Designing a minibinder for a Sel1 repeat family protein

How does a small protein hold on to a helical surface where tryptophans, a tyrosine and leucines lie among lysines and arginines? Oily groups gain from being covered, while charged ones need either water or a polar partner. That is the problem posed by our target, a Sel1 repeat family protein from Saccharospirillaceae.

The target sequence is: MLFRILQWAFHQRWLTWSKKLHGYLMKGFARLADRGDGDAQELYGFLLLFKGADQPSRSAGAQYLLRCVSVERPKVCWQLHRLYQEGKLVGFSQDSQRAQTYLDLAKQAGHPLALDLPLTEV

We start from this 75-residue minibinder: NEEEELTEEDLDEFSKLMPRVEKLSKKDLKKAKTILSKIMRKFKKELGEGEEELDSILSQIDEIKSAKELKEFLN

A model of the two together, with the target as the first chain:
């Protein structure tokens, strides 16, 4: 139930005016993600990566994505490919080998943007 | 009958009430406080037993008597 409350809260536009409730929701996301809940790691990871205020927060988000990456999570696979290809995030320096690894995984997972790229990259 | 568990219906109702928190009727204020207390009890349970801040928050919710106080409490 806690994950469902957090998922529900993620879609509430009015929540931006409540710092107190927002704070508890973020603590809840972090707790579930730290316990190894893969769905929480994905959701909270993307939240930090795209809405994080600074590089450490965004990097913490990407670390959650690393912990939940699998063929069952195409968006995570694709995002990790981009992070290692671009090399613009602290802790995720450009790494063509890892970028290719996650591109292959994203293709296996069926991600539409990954499937539009050539398969012959080495 | 006391409703201890937070439900999907509670979340739907809360979503309807809170965008207009400043204009809640007395009846709707009671509903909002009840649901908010359920939410905070869930966080108390999941964040760990014995968190005195969450117990204090539950008491503060009980003492809210107006829509303005509810918005100020959450701000």
């Amino acid at each position: 139930m806690l994950f469902r409350i957090l998922q529900w809260a993620f879609h509430q536009r009015w929540l931006t005016w409540s710092k107190k409730l927002h704070g508890y929701l973020m603590k809840g996301f972090a707790r579930l993600a730290d316990r190894g809940d893969g769905d929480a790691q994905e959701l909270y990871g993307f939240l930090l990566l795209f809405k994080g205020a600074d590089q450490p927060s965004r990097s913490a988000g990407a670390q959650y994505l690393l912990r939940c990456v699998s063929v069952e999570r195409p968006k995570v696979c694709w995002q990790l490919h981009r992070l290692y290809q671009e090399g613009k995030l602290v802790g995720f320096s450009q790494d063509s080998q890892r970028a290719q690894t996650y591109l292959d995984l994203a293709k296996q997972a069926g991600h539409p943007l990954a499937l539009d790229l050539p398969l012959t990259e080495v | 009958n006391e409703e201890e568990e937070l439900t999907e219906e509670d979340l739907d109702e809360f979503s309807k009430l809170m965008p207009r928190v400043e204009k809640l009727s007395k009846k709707d204020l009671k509903k909002a406080k009840t649901i908010l207390s359920k939410i905070m009890r869930k966080f108390k349970k999941e964040l760990g037993e014995g968190e005195e801040e969450l117990d204090s928050i539950l008491s503060q919710i009980d003492e809210i008597k107006s829509a303005k106080e509810l918005k100020e409490f959450l701000n």

None of these binders has been made or tested, and every structure and binding effect is a prediction.

At the start, the binder's first helix lies against target W8 and W14, its second against target L2, I5 and Y24, its third against target Y24, and its fourth against target W17. Each round mutates the current lead and is compared with it.

Round one makes F43→Y and N75→Q. F43, in helix 2, rests among target L2, I5, L6, Y24 and L25, while N75, at the binder's tail, only grazes target W17, K19 and K20. The pair is strongly favored by the calculation and becomes the current lead. Y43 sits against target L6, Y24 and G28 and hydrogen-bonds to the backbone of the latter two. Q75 lies on target W17, and its backbone bonds to that of target K19. Binder E49 also gains a salt bridge to target R31. Either mutation may help by adding a directional bond to a packed contact.

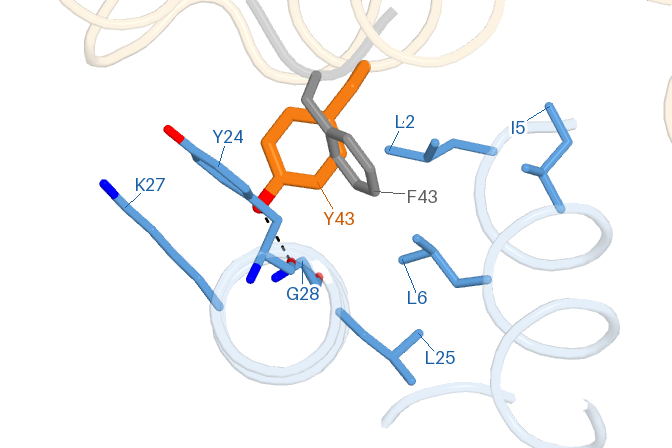
F43→Y near target L6, Y24 and G28, with the old side chain gray, the new one orange and target residues blue. Throughout, dashed lines are the polar contacts of just the one model drawn; the discussion ignores those that don't recur across predictions.

Round two tries E46→Y and E53→L. In helix 2, E46 touches target L2 and hydrogen-bonds to its backbone, with a further backbone bond to target R35. In helix 3, E53 hydrogen-bonds to target Y24. The calculation strongly disfavors this variant and yields no reliable binding arrangement. Losing the carboxylates may remove bonds that help align the helices.

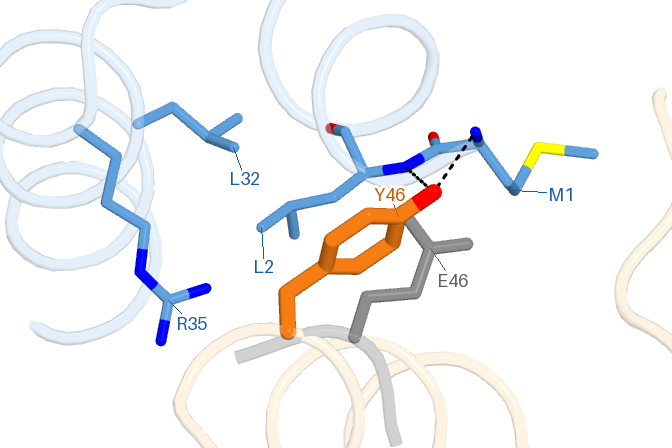
E46→Y beside target M1, L2, L32 and R35.

Next come S15→I and L36→F. S15, in helix 1, hydrogen-bonds to target W8 and Q12, and L36, in helix 2, just reaches target L21. These mutations are heavily disfavored, and the binder cannot be placed with confidence. A branched isoleucine may fit the serine's site poorly, or the phenylalanine may crowd its neighbors.

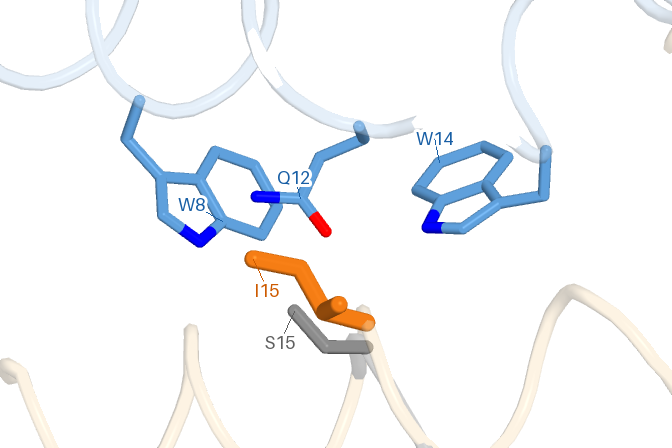
S15→I, overlaid on the earlier pose, with target W8, Q12 and W14.

Round four changes helix 1 with F14→V and M18→K. F14 lies against target W8 and W14, and M18 against target W14 and W17. The result is strongly disfavored, with no dependable model of the complex. Valine has less reach and lysine brings a charge, so together they probably cover the tryptophans poorly.

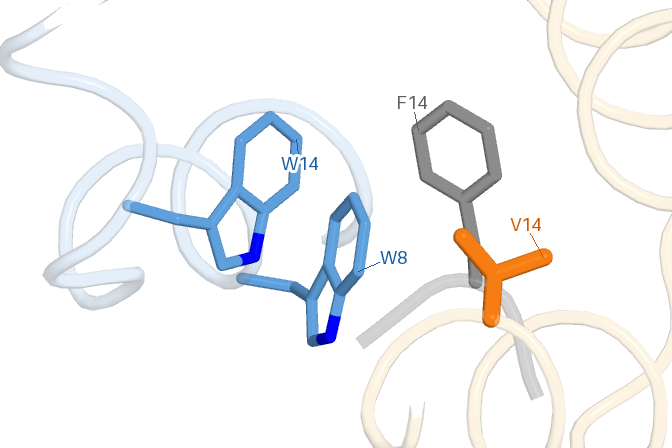
F14→V, overlaid on the earlier pose, with target W8 and W14.

In round five we turn to the loops, with P19→V and E49→R. P19 rests on target W14, and E49 forms the salt bridge with target R31. This pair is disfavored by the calculation. Neither new residue keeps a stable contact with the target, and binder F14 and S15 lose their hold on target W8. Arginine may be repelled by target R31, and removing proline may loosen the turn after helix 1.

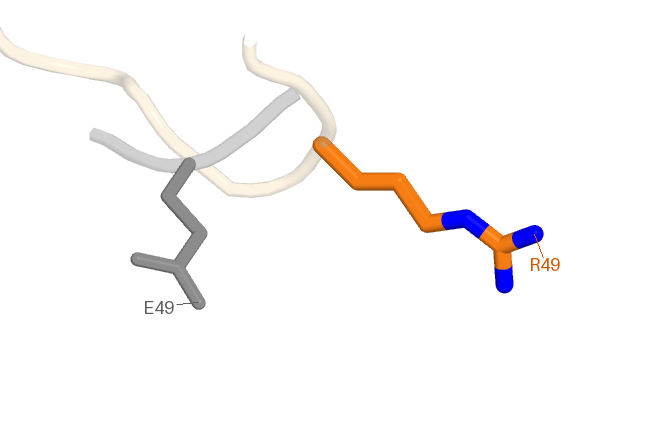
E49→R, with the old binder overlaid on the new pose and no target residue near enough to draw.

Round six pairs M18→I with L47→Y. M18 spans target W14 and W17. L47, in helix 2, nestles among target L2, R31 and L32 and makes a backbone hydrogen bond to target R35. The calculation disfavors the pair by a wide margin, leaving no trustworthy contacts to inspect. Isoleucine lacks methionine's flexible reach, and tyrosine may be too large for the leucine's place.

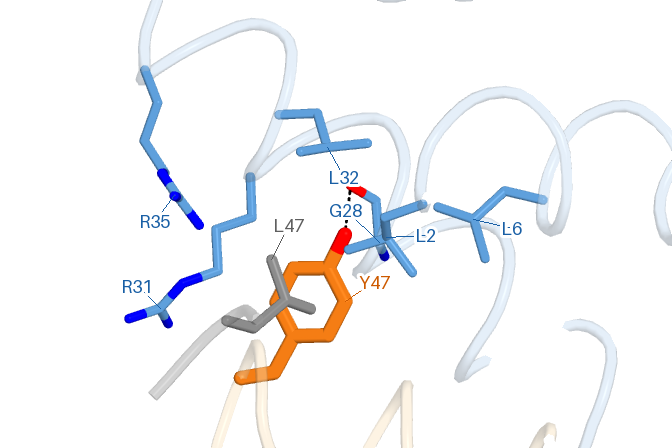
L47→Y among target L2, R31, L32 and R35.

Round seven makes E53→W and L54→V in helix 3. Both old residues meet target Y24, E53 through a hydrogen bond and L54 through packing. The variant is disfavored. W53 spreads over target Y24, K27 and G28, but V54 has no lasting contact. Binder M40 also leaves target Y24, and binder Y43 loses its bond to that residue's backbone. The new ring's contacts apparently do not repay the disruption around them.

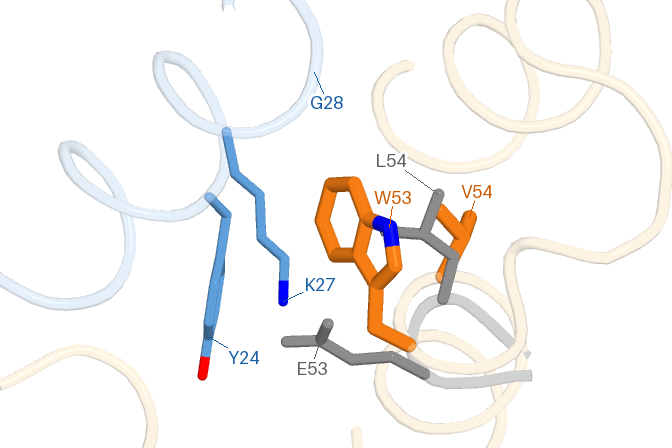
E53→W and L54→V by target Y24, K27 and G28, with the old binder overlaid on the new pose.

Round eight combines E53→D with L74→S. E53 bonds to target Y24, while L74, in helix 4, covers target W17 and L21 and makes backbone hydrogen bonds with target S18 and K20. Together they are strongly disfavored, and no convincing complex emerges. Both side chains shrink: aspartate may fall short of the tyrosine, and serine offers little oily surface.

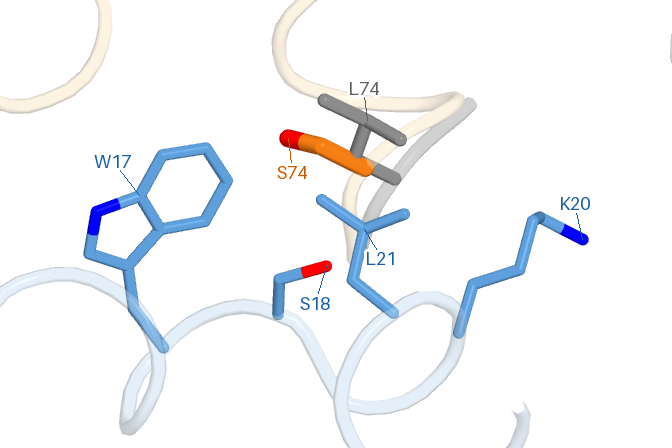
L74→S, overlaid on the earlier pose, with target W17, S18, K20 and L21.

Round nine brings L11→W, P19→V and L47→Y. L11, in helix 1, touches target W8, P19 touches target W14, and L47 meets target L2, R31 and L32. The calculation heavily disfavors the set and cannot settle on a placement. Both P19→V and L47→Y appear in earlier disfavored variants, so we cannot single out the added tryptophan.

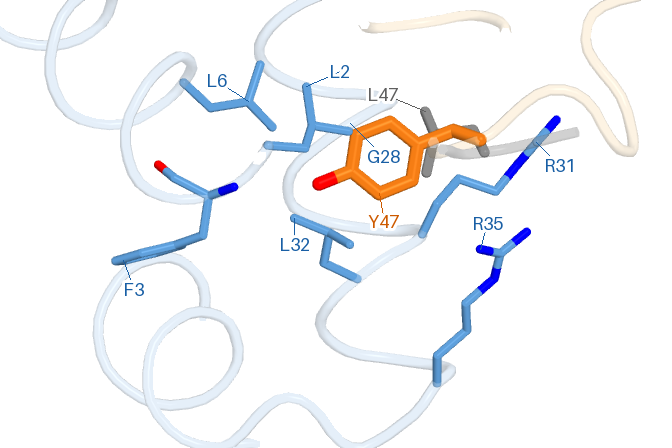
L47→Y, overlaid on the earlier pose, near target L2, R31, L32 and R35.

In round ten the mutations are K42→E and Q75→N. K42, in helix 2, lies along target M1 and I5, and Q75 holds target W17 and the backbone of K19. This combination is strongly disfavored. E42 keeps the same partners, but N75 merely brushes the target, and binder E46 and L47 lose their backbone bonds to target R35. The shorter side chain at the tail is a plausible cause, though the charge reversal could also matter.

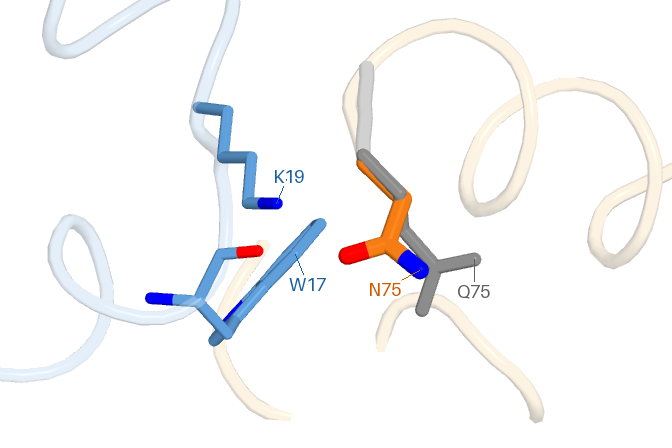
Q75→N beside target W17 and K19.

Round eleven makes E8→L and F14→V in helix 1. E8 forms a salt bridge with target R4, and F14 contacts target W8 and W14. The calculation strongly disfavors them, and the binder's position becomes uncertain. Leucine cannot form the salt bridge, and a second setback with valine at binder position 14 suggests that it suits these rings poorly.

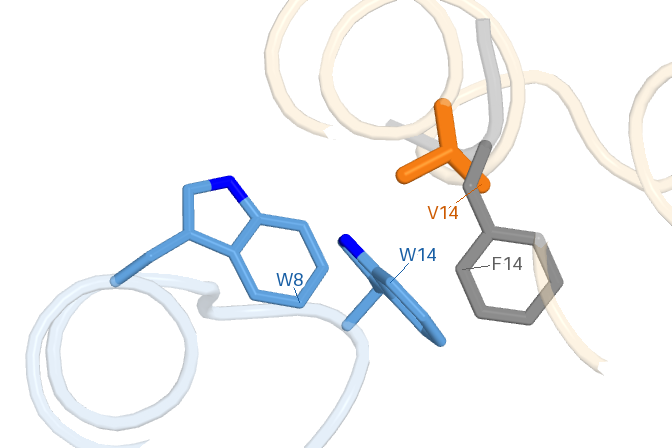
F14→V beside target W8 and W14.

Round twelve takes L11→V with E46→N. L11 leans on target W8, and E46 links target L2 and R35. The variant is disfavored by a large margin, without a credible bound structure. Each side chain loses a carbon, and one also loses its charge, so they may no longer reach or attract their partners.

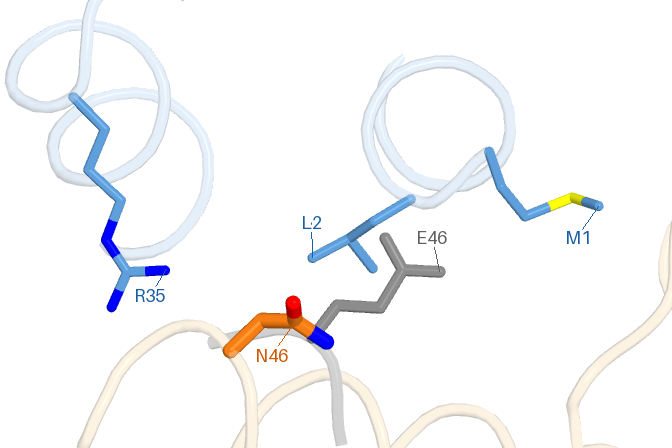
E46→N near target M1, L2 and R35.

For round thirteen we have L11→F and E49→R, replacing the leucine on target W8 and the glutamate paired with target R31. These are strongly disfavored by the calculation, which offers no reliable geometry. Charge repulsion may again contribute. Smaller and larger residues at binder position 11 have now all fared poorly, though always alongside other mutations.

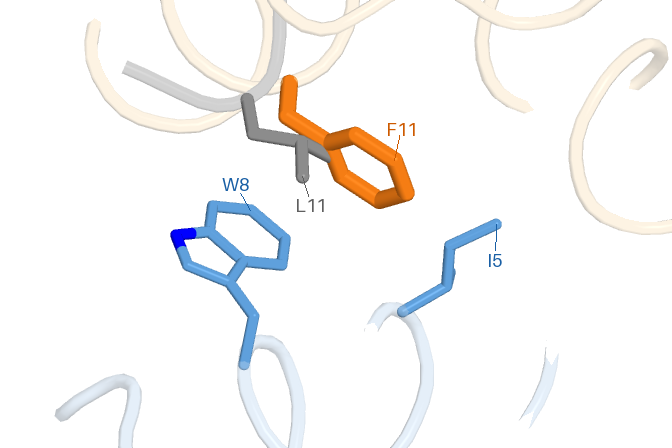
L11→F beside target I5 and W8.

Round fourteen makes S15→R and I57→M. S15 hydrogen-bonds to target W8 and Q12, and I57, in helix 3, only skims target Y24. The calculation favors this pair, and both mutations enter the current lead. M57 now settles against target Y24, perhaps because its unbranched chain reaches farther. R15 makes only glancing contact with target W8, Q12 and W14. The serine's bonds thus seem dispensable, and their loss alone is unlikely to explain round three.

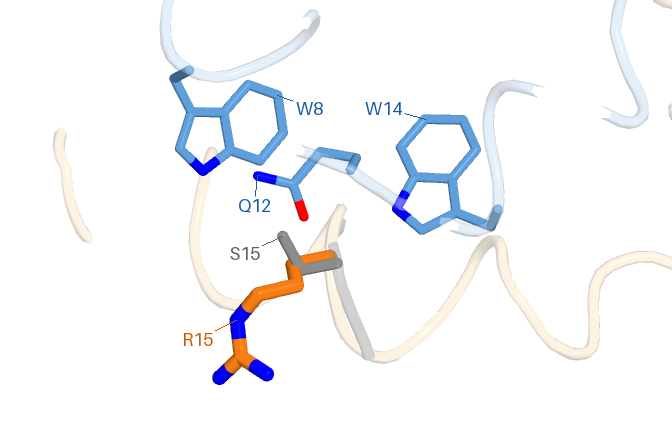
S15→R near target W8, Q12 and W14.

Round fifteen tries F14→W and K71→L. In the current lead, binder F14 touches target W14, and K71, in helix 4, lies against target W17. The pair is heavily disfavored, and its binding mode is unresolved. Tryptophan may be too bulky here, and leucine may poorly replace lysine, whose long chain and positive charge both suit an aromatic face.

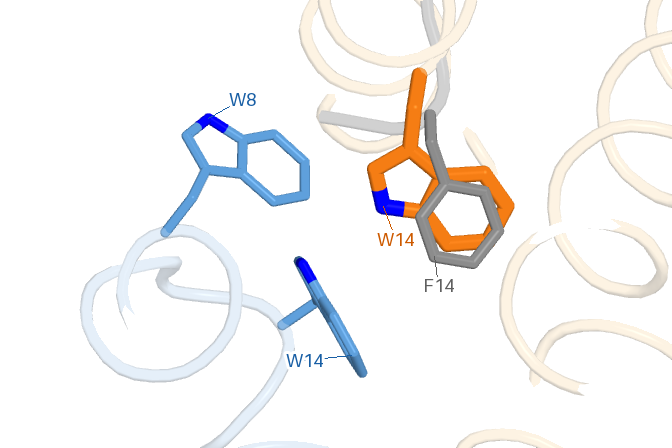
Binder F14→W beside target W8 and W14.

Round sixteen combines L47→V and Q75→N. L47 now rests on target L2 and L32, with a backbone bond to target R35, and Q75 engages target W17 and K19. The calculation strongly disfavors the result. V47 keeps the backbone bond but trades the target's leucines for R31, and N75 again makes only faint contact. Side-chain length probably matters at one or both sites.

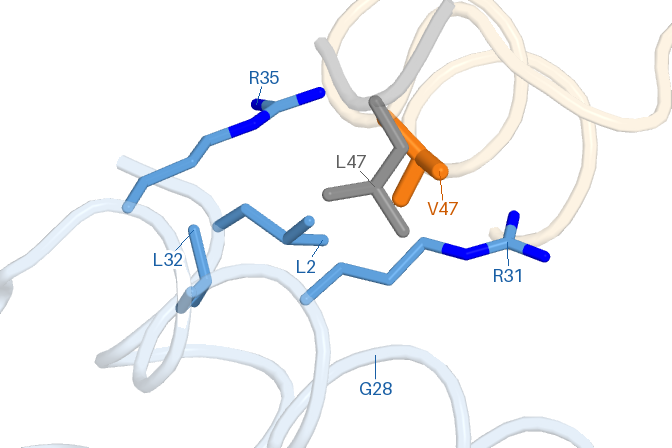
L47→V among target L2, G28, R31, L32 and R35.

Round seventeen makes F14→L, E51→S and L70→F. Binder F14 rests on target W14, while neither E51, in a loop, nor L70, in helix 4, consistently touches the target. The set is favored by the calculation and is carried forward. L14 meets both target W8 and W14, and binder L36 now packs against target L21. Leucine may fit these rings better than the shorter valine or the bulkier aromatics. S51 and F70 still lack stable target contacts, so the interface does not explain any part they play.

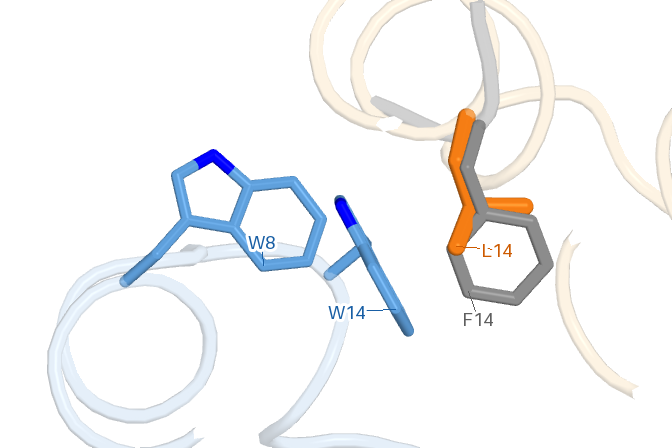
F14→L beside target W8 and W14.

This last design is the best overall and is strongly favored over the start, with a confidently predicted interface. It carries F14→L, S15→R, F43→Y, E51→S, I57→M, L70→F and N75→Q.

Its sequence is: NEEEELTEEDLDELRKLMPRVEKLSKKDLKKAKTILSKIMRKYKKELGEGSEELDSMLSQIDEIKSAKEFKEFLQ

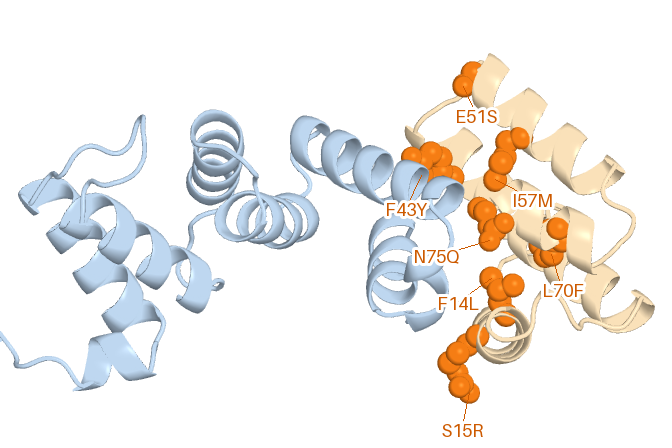
The final complex, with the target pale blue, the binder pale orange and side chains that differ from the start as orange spheres.

So what does this target want? Because the mutations always come in groups, the answer at each position is an inference. Over target W8, W14 and W17, the predictions favor medium-sized nonpolar side chains, namely binder L11, L14, M18, P19 and L74, with K71 and Q75 also lying against target W17. Around target Y24, they favor packing from binder M40, L54 and M57, together with Y43 and E53, which both pack and hydrogen-bond. Near target L2, R31 and R35, they favor leucine at binder position 47 and glutamates at 46 and 49.

The predictions argue against shortening the side chains at binder positions 47, 54, 74 and 75, putting valine or tryptophan at 11 or 14, placing large rings at 46, 47 or 53, and setting an arginine opposite target R31. What they favor is nonpolar cover of the right size and reach, supported by hydrogen bonds to the target's backbone.